The target is a CHC2 zinc finger domain-containing protein from Bacteroidaceae, possibly a single domain of it.

Target sequence: MNIETAKQINLADYLHSLGYSPVKQQGINLWYKSPLREETEASFKVNTERNQWYDFGLGKGGGIIELAAHLYATDHVPYLLERIAEQTPHVHPVSFFYGTHALPISIC

Starting nanobody, numbered sequentially along the chain like the target: QVQLVESGGGLVQAGGSLRLSCAASGFPVSSYPMAWYRQAPGKEREWVAAIMAVGGTPKYADSVKGRFTISRDNAKNTVYLQMNSLKPEDTAVYYCYVRSSGSYWGQGTQVTVSA

Predicted complex (target, then binder):
Amino acid sequence: MNIETAKQINLADYLHSLGYSPVKQQGINLWYKSPLREETEASFKVNTERNQWYDFGLGKGGGIIELAAHLYATDHVPYLLERIAEQTPHVHPVSFFYGTHALPISIC
Amino acid sequence: QVQLVESGGGLVQAGGSLRLSCAASGFPVSSYPMAWYRQAPGKEREWVAAIMAVGGTPKYADSVKGRFTISRDNAKNTVYLQMNSLKPEDTAVYYCYVRSSGSYWGQGTQVTVSA
Repeated sequence: MNIETAKQINLADYLHSLGYSPVKQQGINLWYKSPLREETEASFKVNTERNQWYDFGLGKGGGIIELAAHLYATDHVPYLLERIAEQTPHVHPVSFFYGTHALPISIC
Repeated sequence: QVQLVESGGGLVQAGGSLRLSCAASGFPVSSYPMAWYRQAPGKEREWVAAIMAVGGTPKYADSVKGRFTISRDNAKNTVYLQMNSLKPEDTAVYYCYVRSSGSYWGQGTQVTVSA
């Protein structure tokens, strides 16, 4: 996985894969209790149009890579890309198959 | 001021156990994600484990899953790394790390695992 591919992953889907759900929606904005710190009020926002977040308690925001950097307590981008890929196996923006068309005949 | 002090390193035989401690000051350990890293001689520093701020969910590198456990004690303001079934390849300097509004590292503690 590369940076460009990771940026295409939907933030709300990524947060859901980690067990976080919004407490409310206001237009294009989803509001959460922060996944990055202890709080009781929803002060973490995802803008679903820009695919960006902002934590009003930390005064920090960004995309999926910045979010993962806080979650995993690391600045090492290659490692963050691995953790994002591990967490989102069903959201794979780049095909791994070279000329192979692997469609399951039996589903479930 | 944010300060992290590691302890508990030492020499241990393969198959043995050690518990590392990271005493934090300047912030509550419950408030931010914290991590353990390690660096072997001639290698880059690698992420080993992290504990998330919300829910205290632990995450591990594949090389240590099932052998290492990260935890925290909020009353002592300390994060731990329990290392079991130690292997010679676990030999490294282990560092504590916190990511808040900034990034902060401890001084490191040496772990040496002899065959």

Every structure and binding outcome here comes from prediction, not measurement.

## Design 1: M52F

M52F greatly improved predicted binding and became the incumbent. The starting nanobody could not be placed reliably on the target, whereas F52, in CDR2, settled against target L18, L71 and Y72. A broad, rigid ring probably filled this hydrophobic patch better than flexible methionine.

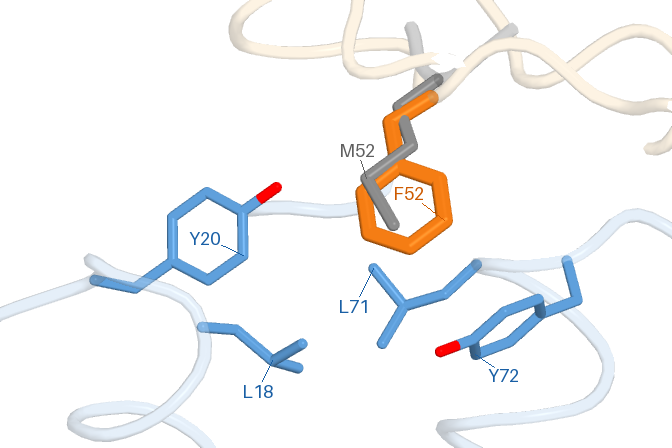
M52F beside target L18, Y20, L71 and Y72, with the old side chain gray, the new one orange and target residues blue. Dashes in these pictures mark polar contacts in a single prediction; only those that persist from model to model count as bonds in the text.

## Design 2: Y97P

With Y97P, computed binding went down sharply. Y97, at the base of CDR3, had rested against target A73, and the variant had no dependable pose. Proline lacks a backbone NH and restricts the chain, so it may have distorted the strand leading into the loop.

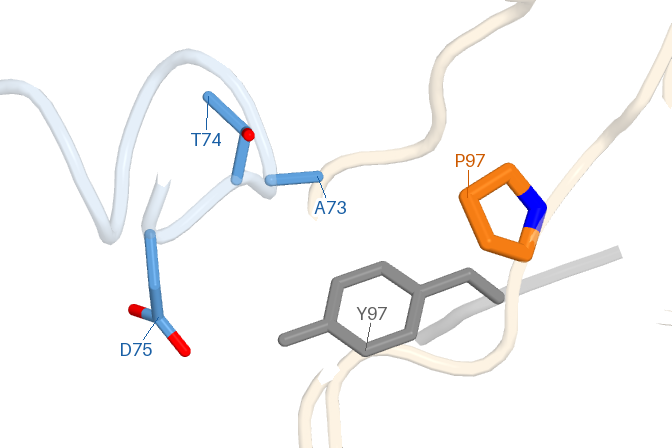
Y97P with target A73, T74 and D75.

## Design 3: S30N+Y97W

S30N+Y97W came out far behind the incumbent in the prediction. In CDR1, S30 had hydrogen-bonded to target E38, while Y97 had touched target A73. Both replacements were larger, but with the pose uncertain and the edits made together, neither could be singled out.

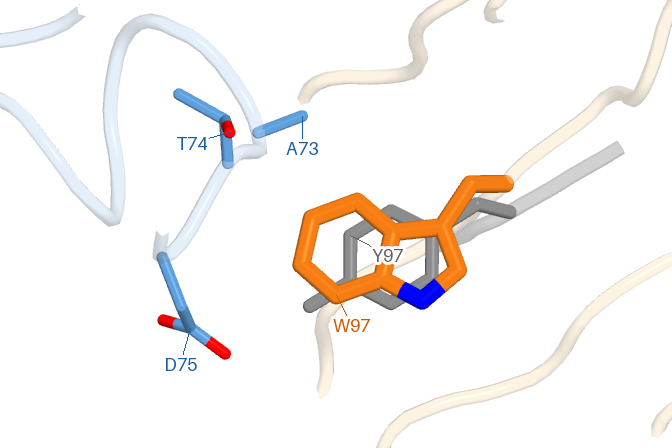
Y97W with target A73, T74 and D75.

## Design 4: R99S

Predicted binding was much weaker with R99S. In CDR3, R99 had lain along target H70 and A73 and formed a salt bridge with target D75. Serine, short and neutral, made no lasting contact, suggesting that arginine's reach and charge both mattered.

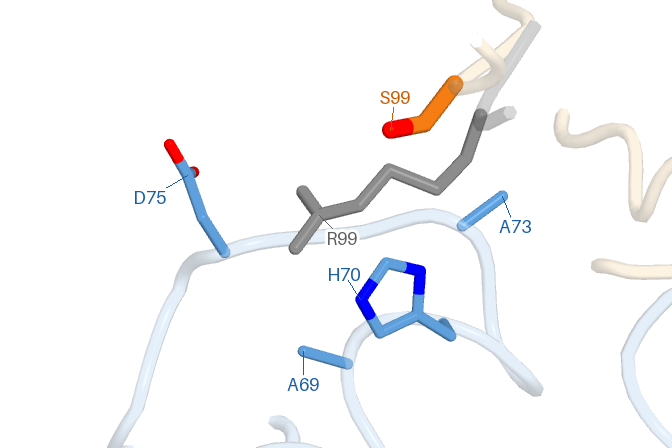
R99S with target A69, H70, A73 and D75.

## Design 5: F52L

F52L was predicted to destabilize the complex severely. The ring's contacts with target L18, L71 and Y72 gave way to an uncertain pose. Leucine, like the original methionine, is hydrophobic, so that property alone did not seem sufficient here.

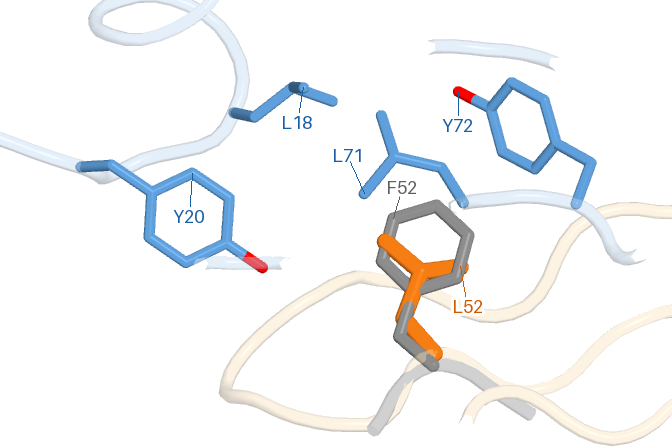
F52L with target L18, Y20, L71 and Y72.

## Design 6: Y32L

Y32L reduced predicted binding. Y32, in CDR1, had leaned against target R37, and leucine found no consistent partner. An aromatic face can lie along arginine's chain and flat charged group, which a smaller, branched residue probably could not reproduce.

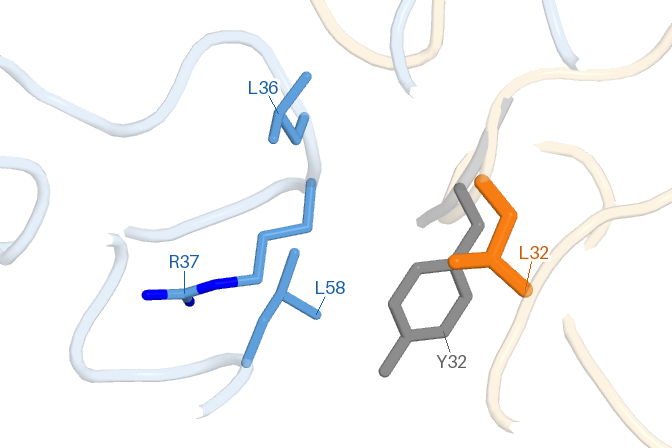
Y32L with target L36, R37 and L58.

## Design 7: V54Y+R99L

Computed binding dropped steeply for V54Y+R99L. V54, in CDR2, had nestled against target Y20 and P35, with a backbone hydrogen bond to Y20. Tyrosine added bulk there, while leucine removed the charge that had paired with target D75. No reliable pose emerged, and either edit could have been responsible.

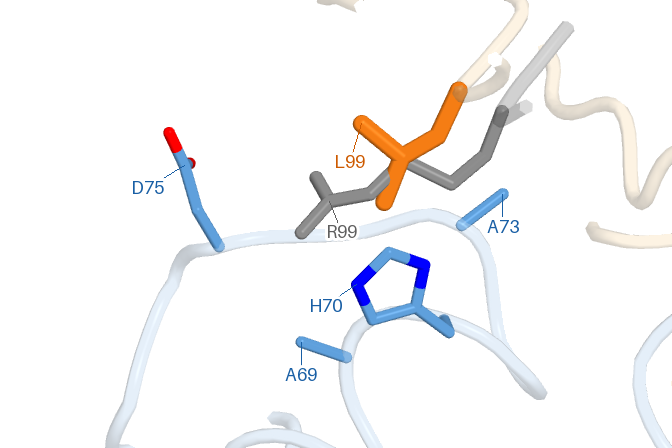
R99L with target A69, H70, A73 and D75.

## Design 8: P33M

P33M left predicted binding far weaker. P33, in CDR1, had sat against target H70 and L71, and the methionine variant could not be positioned with confidence. Proline may have both fitted a tight space and held the loop in shape.

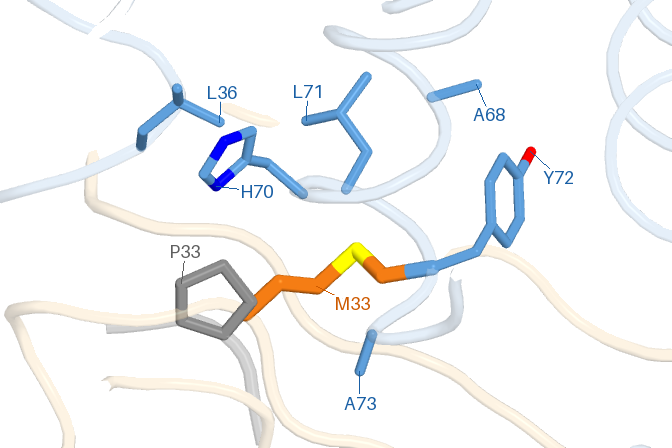
P33M with target L36, A68, H70, L71, Y72 and A73.

## Design 9: S31T+F52L

S31T+F52L fell well behind in the prediction, by a large margin. T31 kept the backbone-to-backbone hydrogen bond with target E38, and binder Y32 gained contact with target L58. L52, however, touched only target Y72, having lost L18 and L71. Since F52L had been very costly alone, this thinner packing was the likely cause.

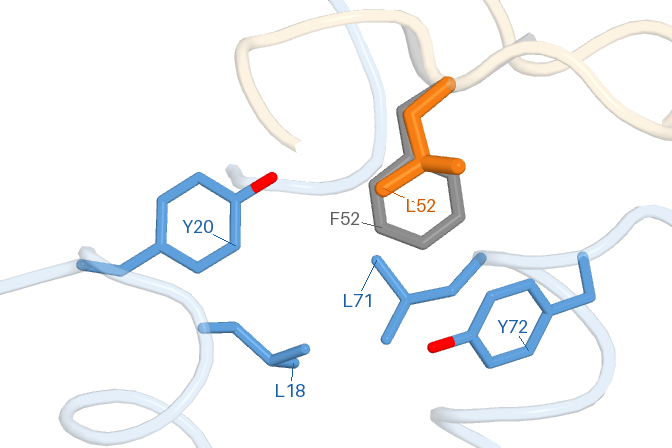
F52L with target L18, Y20, L71 and Y72.

## Design 10: Y97W

Y97W alone greatly reduced predicted binding. Tyrosine had met target A73, but tryptophan left the pose unresolved, perhaps because its double ring was too bulky. This edit would have been enough to explain design 3, leaving the effect of S30N unknown.

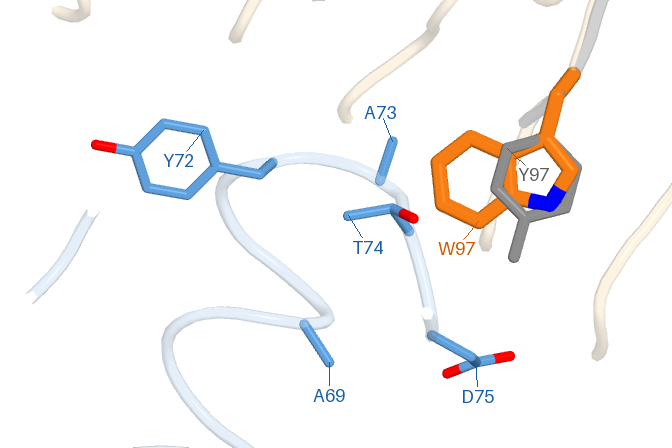
Y97W laid onto the incumbent's pose, with target A69, Y72, A73, T74 and D75.

## Design 11: S100D

S100D sent computed binding sharply down. In CDR3, S100 had only grazed target L58 and H70. Aspartate pressed against H70 and hydrogen-bonded to it, binder R99 also bonded to H70, and binder V54 reached target R37. Meanwhile, binder S31 lost its backbone bond to target E38, and binder Y32 and V54 lost contact with target R37 and Y20, respectively. The local gain apparently came at the expense of the other loops.

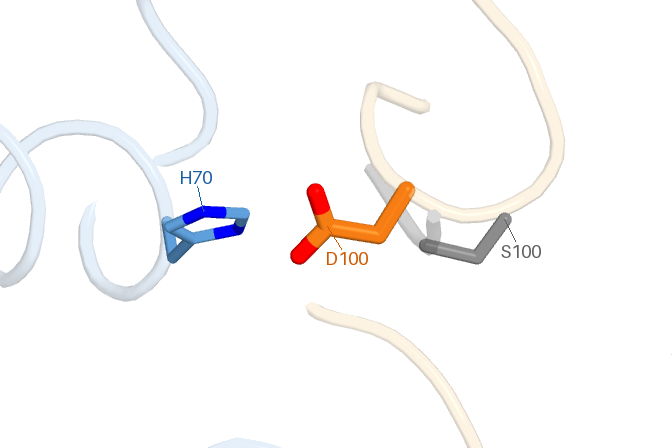
S100D with target H70.

## Design 12: S31Y+S103V

Predicted binding was greatly reduced by S31Y+S103V. Y31 kept the backbone bond to target E38 and added packing there, while position 103, in CDR3, had no stable contact before or after. Target T74 gained contact with binder Y97 but lost it with framework W47. These modest shifts did not explain so large a loss.

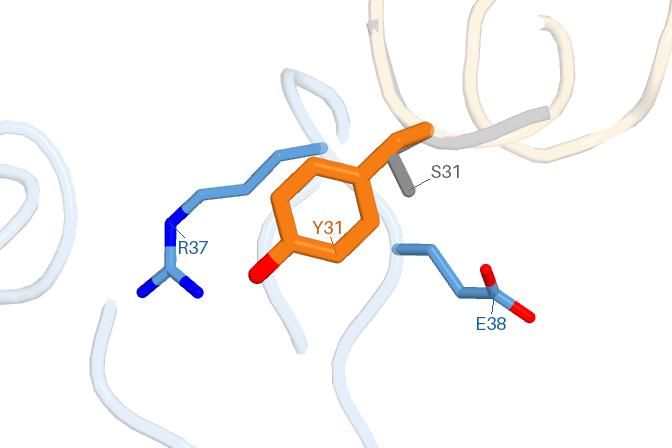
S31Y with target R37 and E38.

## Design 13: R99N

R99N weakened predicted binding, though less than R99S had. Asparagine only brushed target H70, giving up the contact with target A73 and the salt bridge to D75. A neutral polar group of this length seemed a poor substitute for arginine.

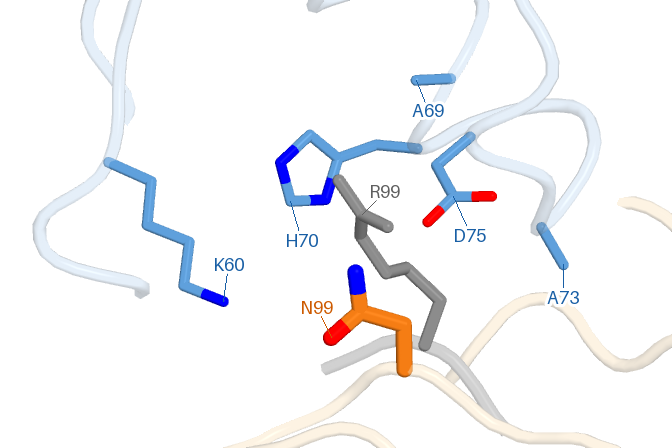
R99N with target K60, A69, H70, A73 and D75.

## Design 14: F52N

The prediction put F52N far behind the incumbent, and no trustworthy pose remained. A small polar amide was probably ill suited to replace the ring against target L18, L71 and Y72, since burying it costs hydrogen bonds to water.

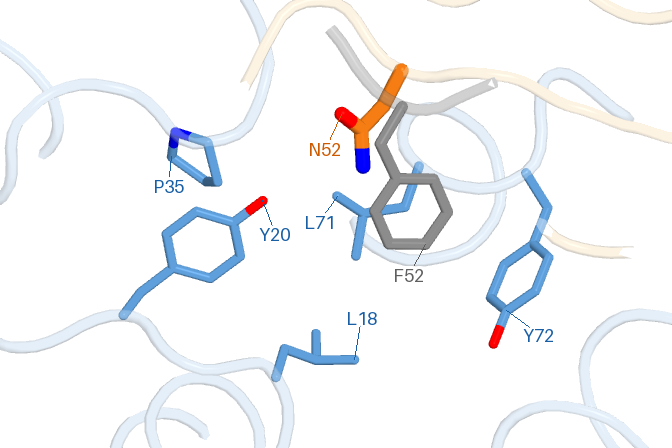
F52N with target L18, Y20, P35, L71 and Y72.

## Design 15: Y32Q+A53E

Y32Q+A53E was predicted to destabilize the complex strongly. Y32 and the CDR2 residue A53 had both touched target R37. Glutamate might in principle pair with that arginine, but the variant had no settled pose to show it. The lost ring and the larger, charged residue at 53 were both plausible causes.

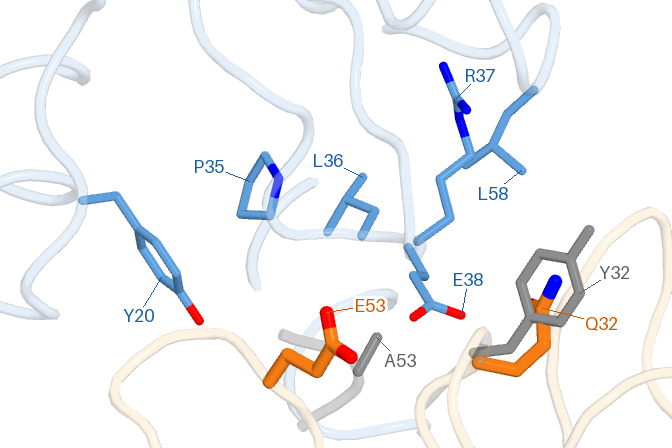
Y32Q+A53E laid onto the incumbent's pose, with target Y20, P35, L36, R37, E38 and L58.

## Design 16: R99G

Computed binding went far down with R99G. Glycine kept none of arginine's contacts with target H70, A73 and D75. Binder V54 gained contact with target R37, but binder Y32 lost it, and binder S31 lost its backbone bond to target E38. R99 may therefore have helped to seat CDR1 as well.

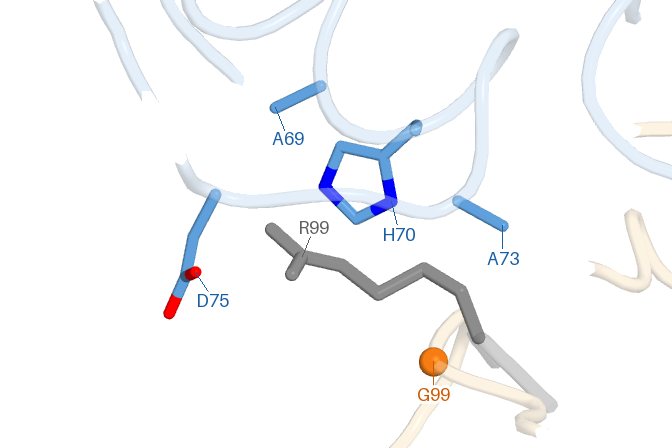
R99G with target A69, H70, A73 and D75.

## Design 17: P58T+K59R

P58T+K59R improved predicted binding and became the incumbent, retaining F52. In CDR2, position 58 made no persistent contact as either residue. R59 kept lysine's packing against target Y72 and added hydrogen bonds to Y72 and Q87, while binder A53 gained contact with target L36. Arginine's extra donors offered a plausible explanation, but replacing proline could also have relaxed the backbone, and neither edit was tested alone.

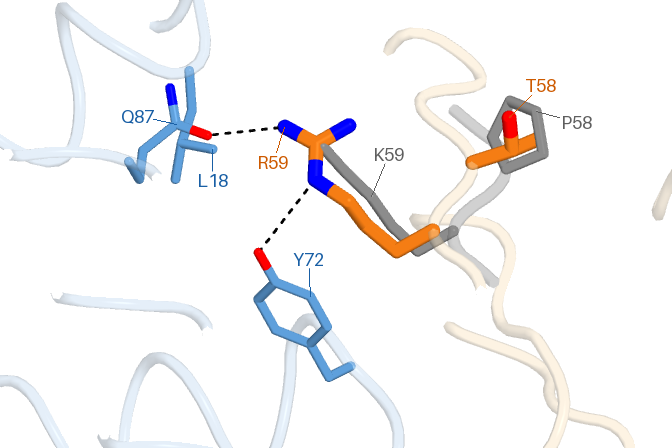
P58T+K59R with target L18, Y72 and Q87.

## Design 18: Y97L

Predicted binding was stronger with Y97L, which was carried into the new incumbent. Leucine preserved the contact with target A73, and binder S31 gained a further hydrogen bond to target E38. Given the results with tryptophan and proline, the site seemed to suit a moderate hydrophobic side chain on an ordinary backbone.

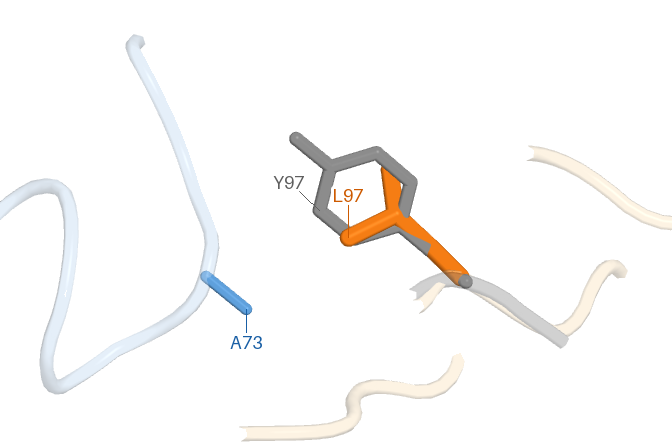
Y97L with target A73.

## Design 19: A53T+L97P

A53T+L97P greatly weakened predicted binding. A53 had fitted against target L36 and R37, and L97 against target A73, but the variant's placement was uncertain. Proline at 97 had already been very costly alone, so little could be concluded about threonine at 53.

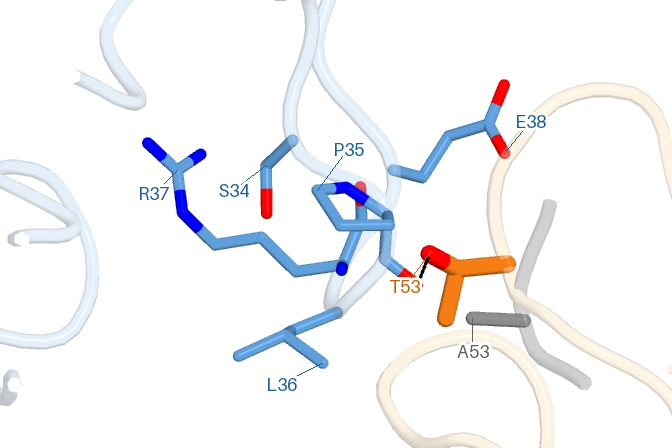
A53T with target S34, P35, L36, R37 and E38.

## What the predictions favor

Design 18 was the best overall, carrying M52F+P58T+K59R+Y97L. It had a confidently modelled interface and far stronger predicted binding than the start.

Final sequence: QVQLVESGGGLVQAGGSLRLSCAASGFPVSSYPMAWYRQAPGKEREWVAAIFAVGGTTRYADSVKGRFTISRDNAKNTVYLQMNSLKPEDTAVYYCLVRSSGSYWGQGTQVTVSA

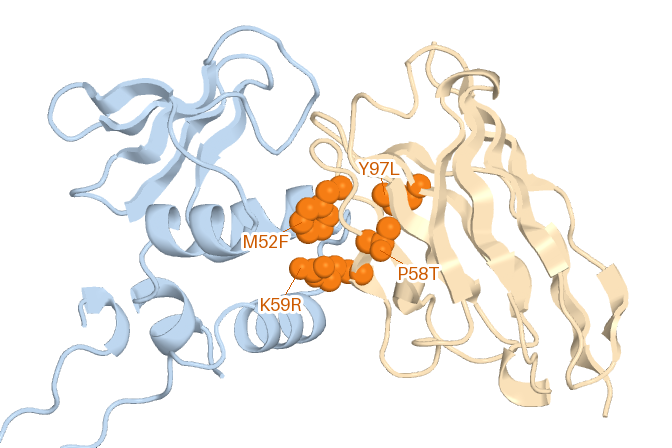
The final complex, with the target pale blue, the binder pale orange and side chains that differ from the start as orange spheres.

The predictions favored a binder that covered the target's H70 to D75 stretch. Phenylalanine at binder 52, finally against target L71 and Y72, outperformed methionine, leucine and asparagine. Arginine at 99 supplied reach and a positive charge for target D75, and no replacement matched it. Leucine was preferred at 97 beside target A73, and proline at 33 against H70 and L71. R59, introduced together with T58, offered hydrogen bonds to target Y72 and Q87.

Along the target's P35 to E38 loop, the favored arrangement had an aromatic residue at binder 32 against R37 and serine at 31 bonded to E38. Small A53 and V54 fitted beside this loop, though they were never varied alone. The framework also took part: binder Y37 and W47 hydrogen-bonded to the backbone of target A73 and Y72, respectively, and binder K65 paired with target E86. Binder D62 lay near that same negative charge, a possible repulsion left untested.

The predictions argued against losing the rings at binder 32 and 52, shortening or neutralizing R99, and placing methionine at 33, proline or tryptophan at 97, or aspartate at 100. They favored new contacts that left the rest of the interface in place.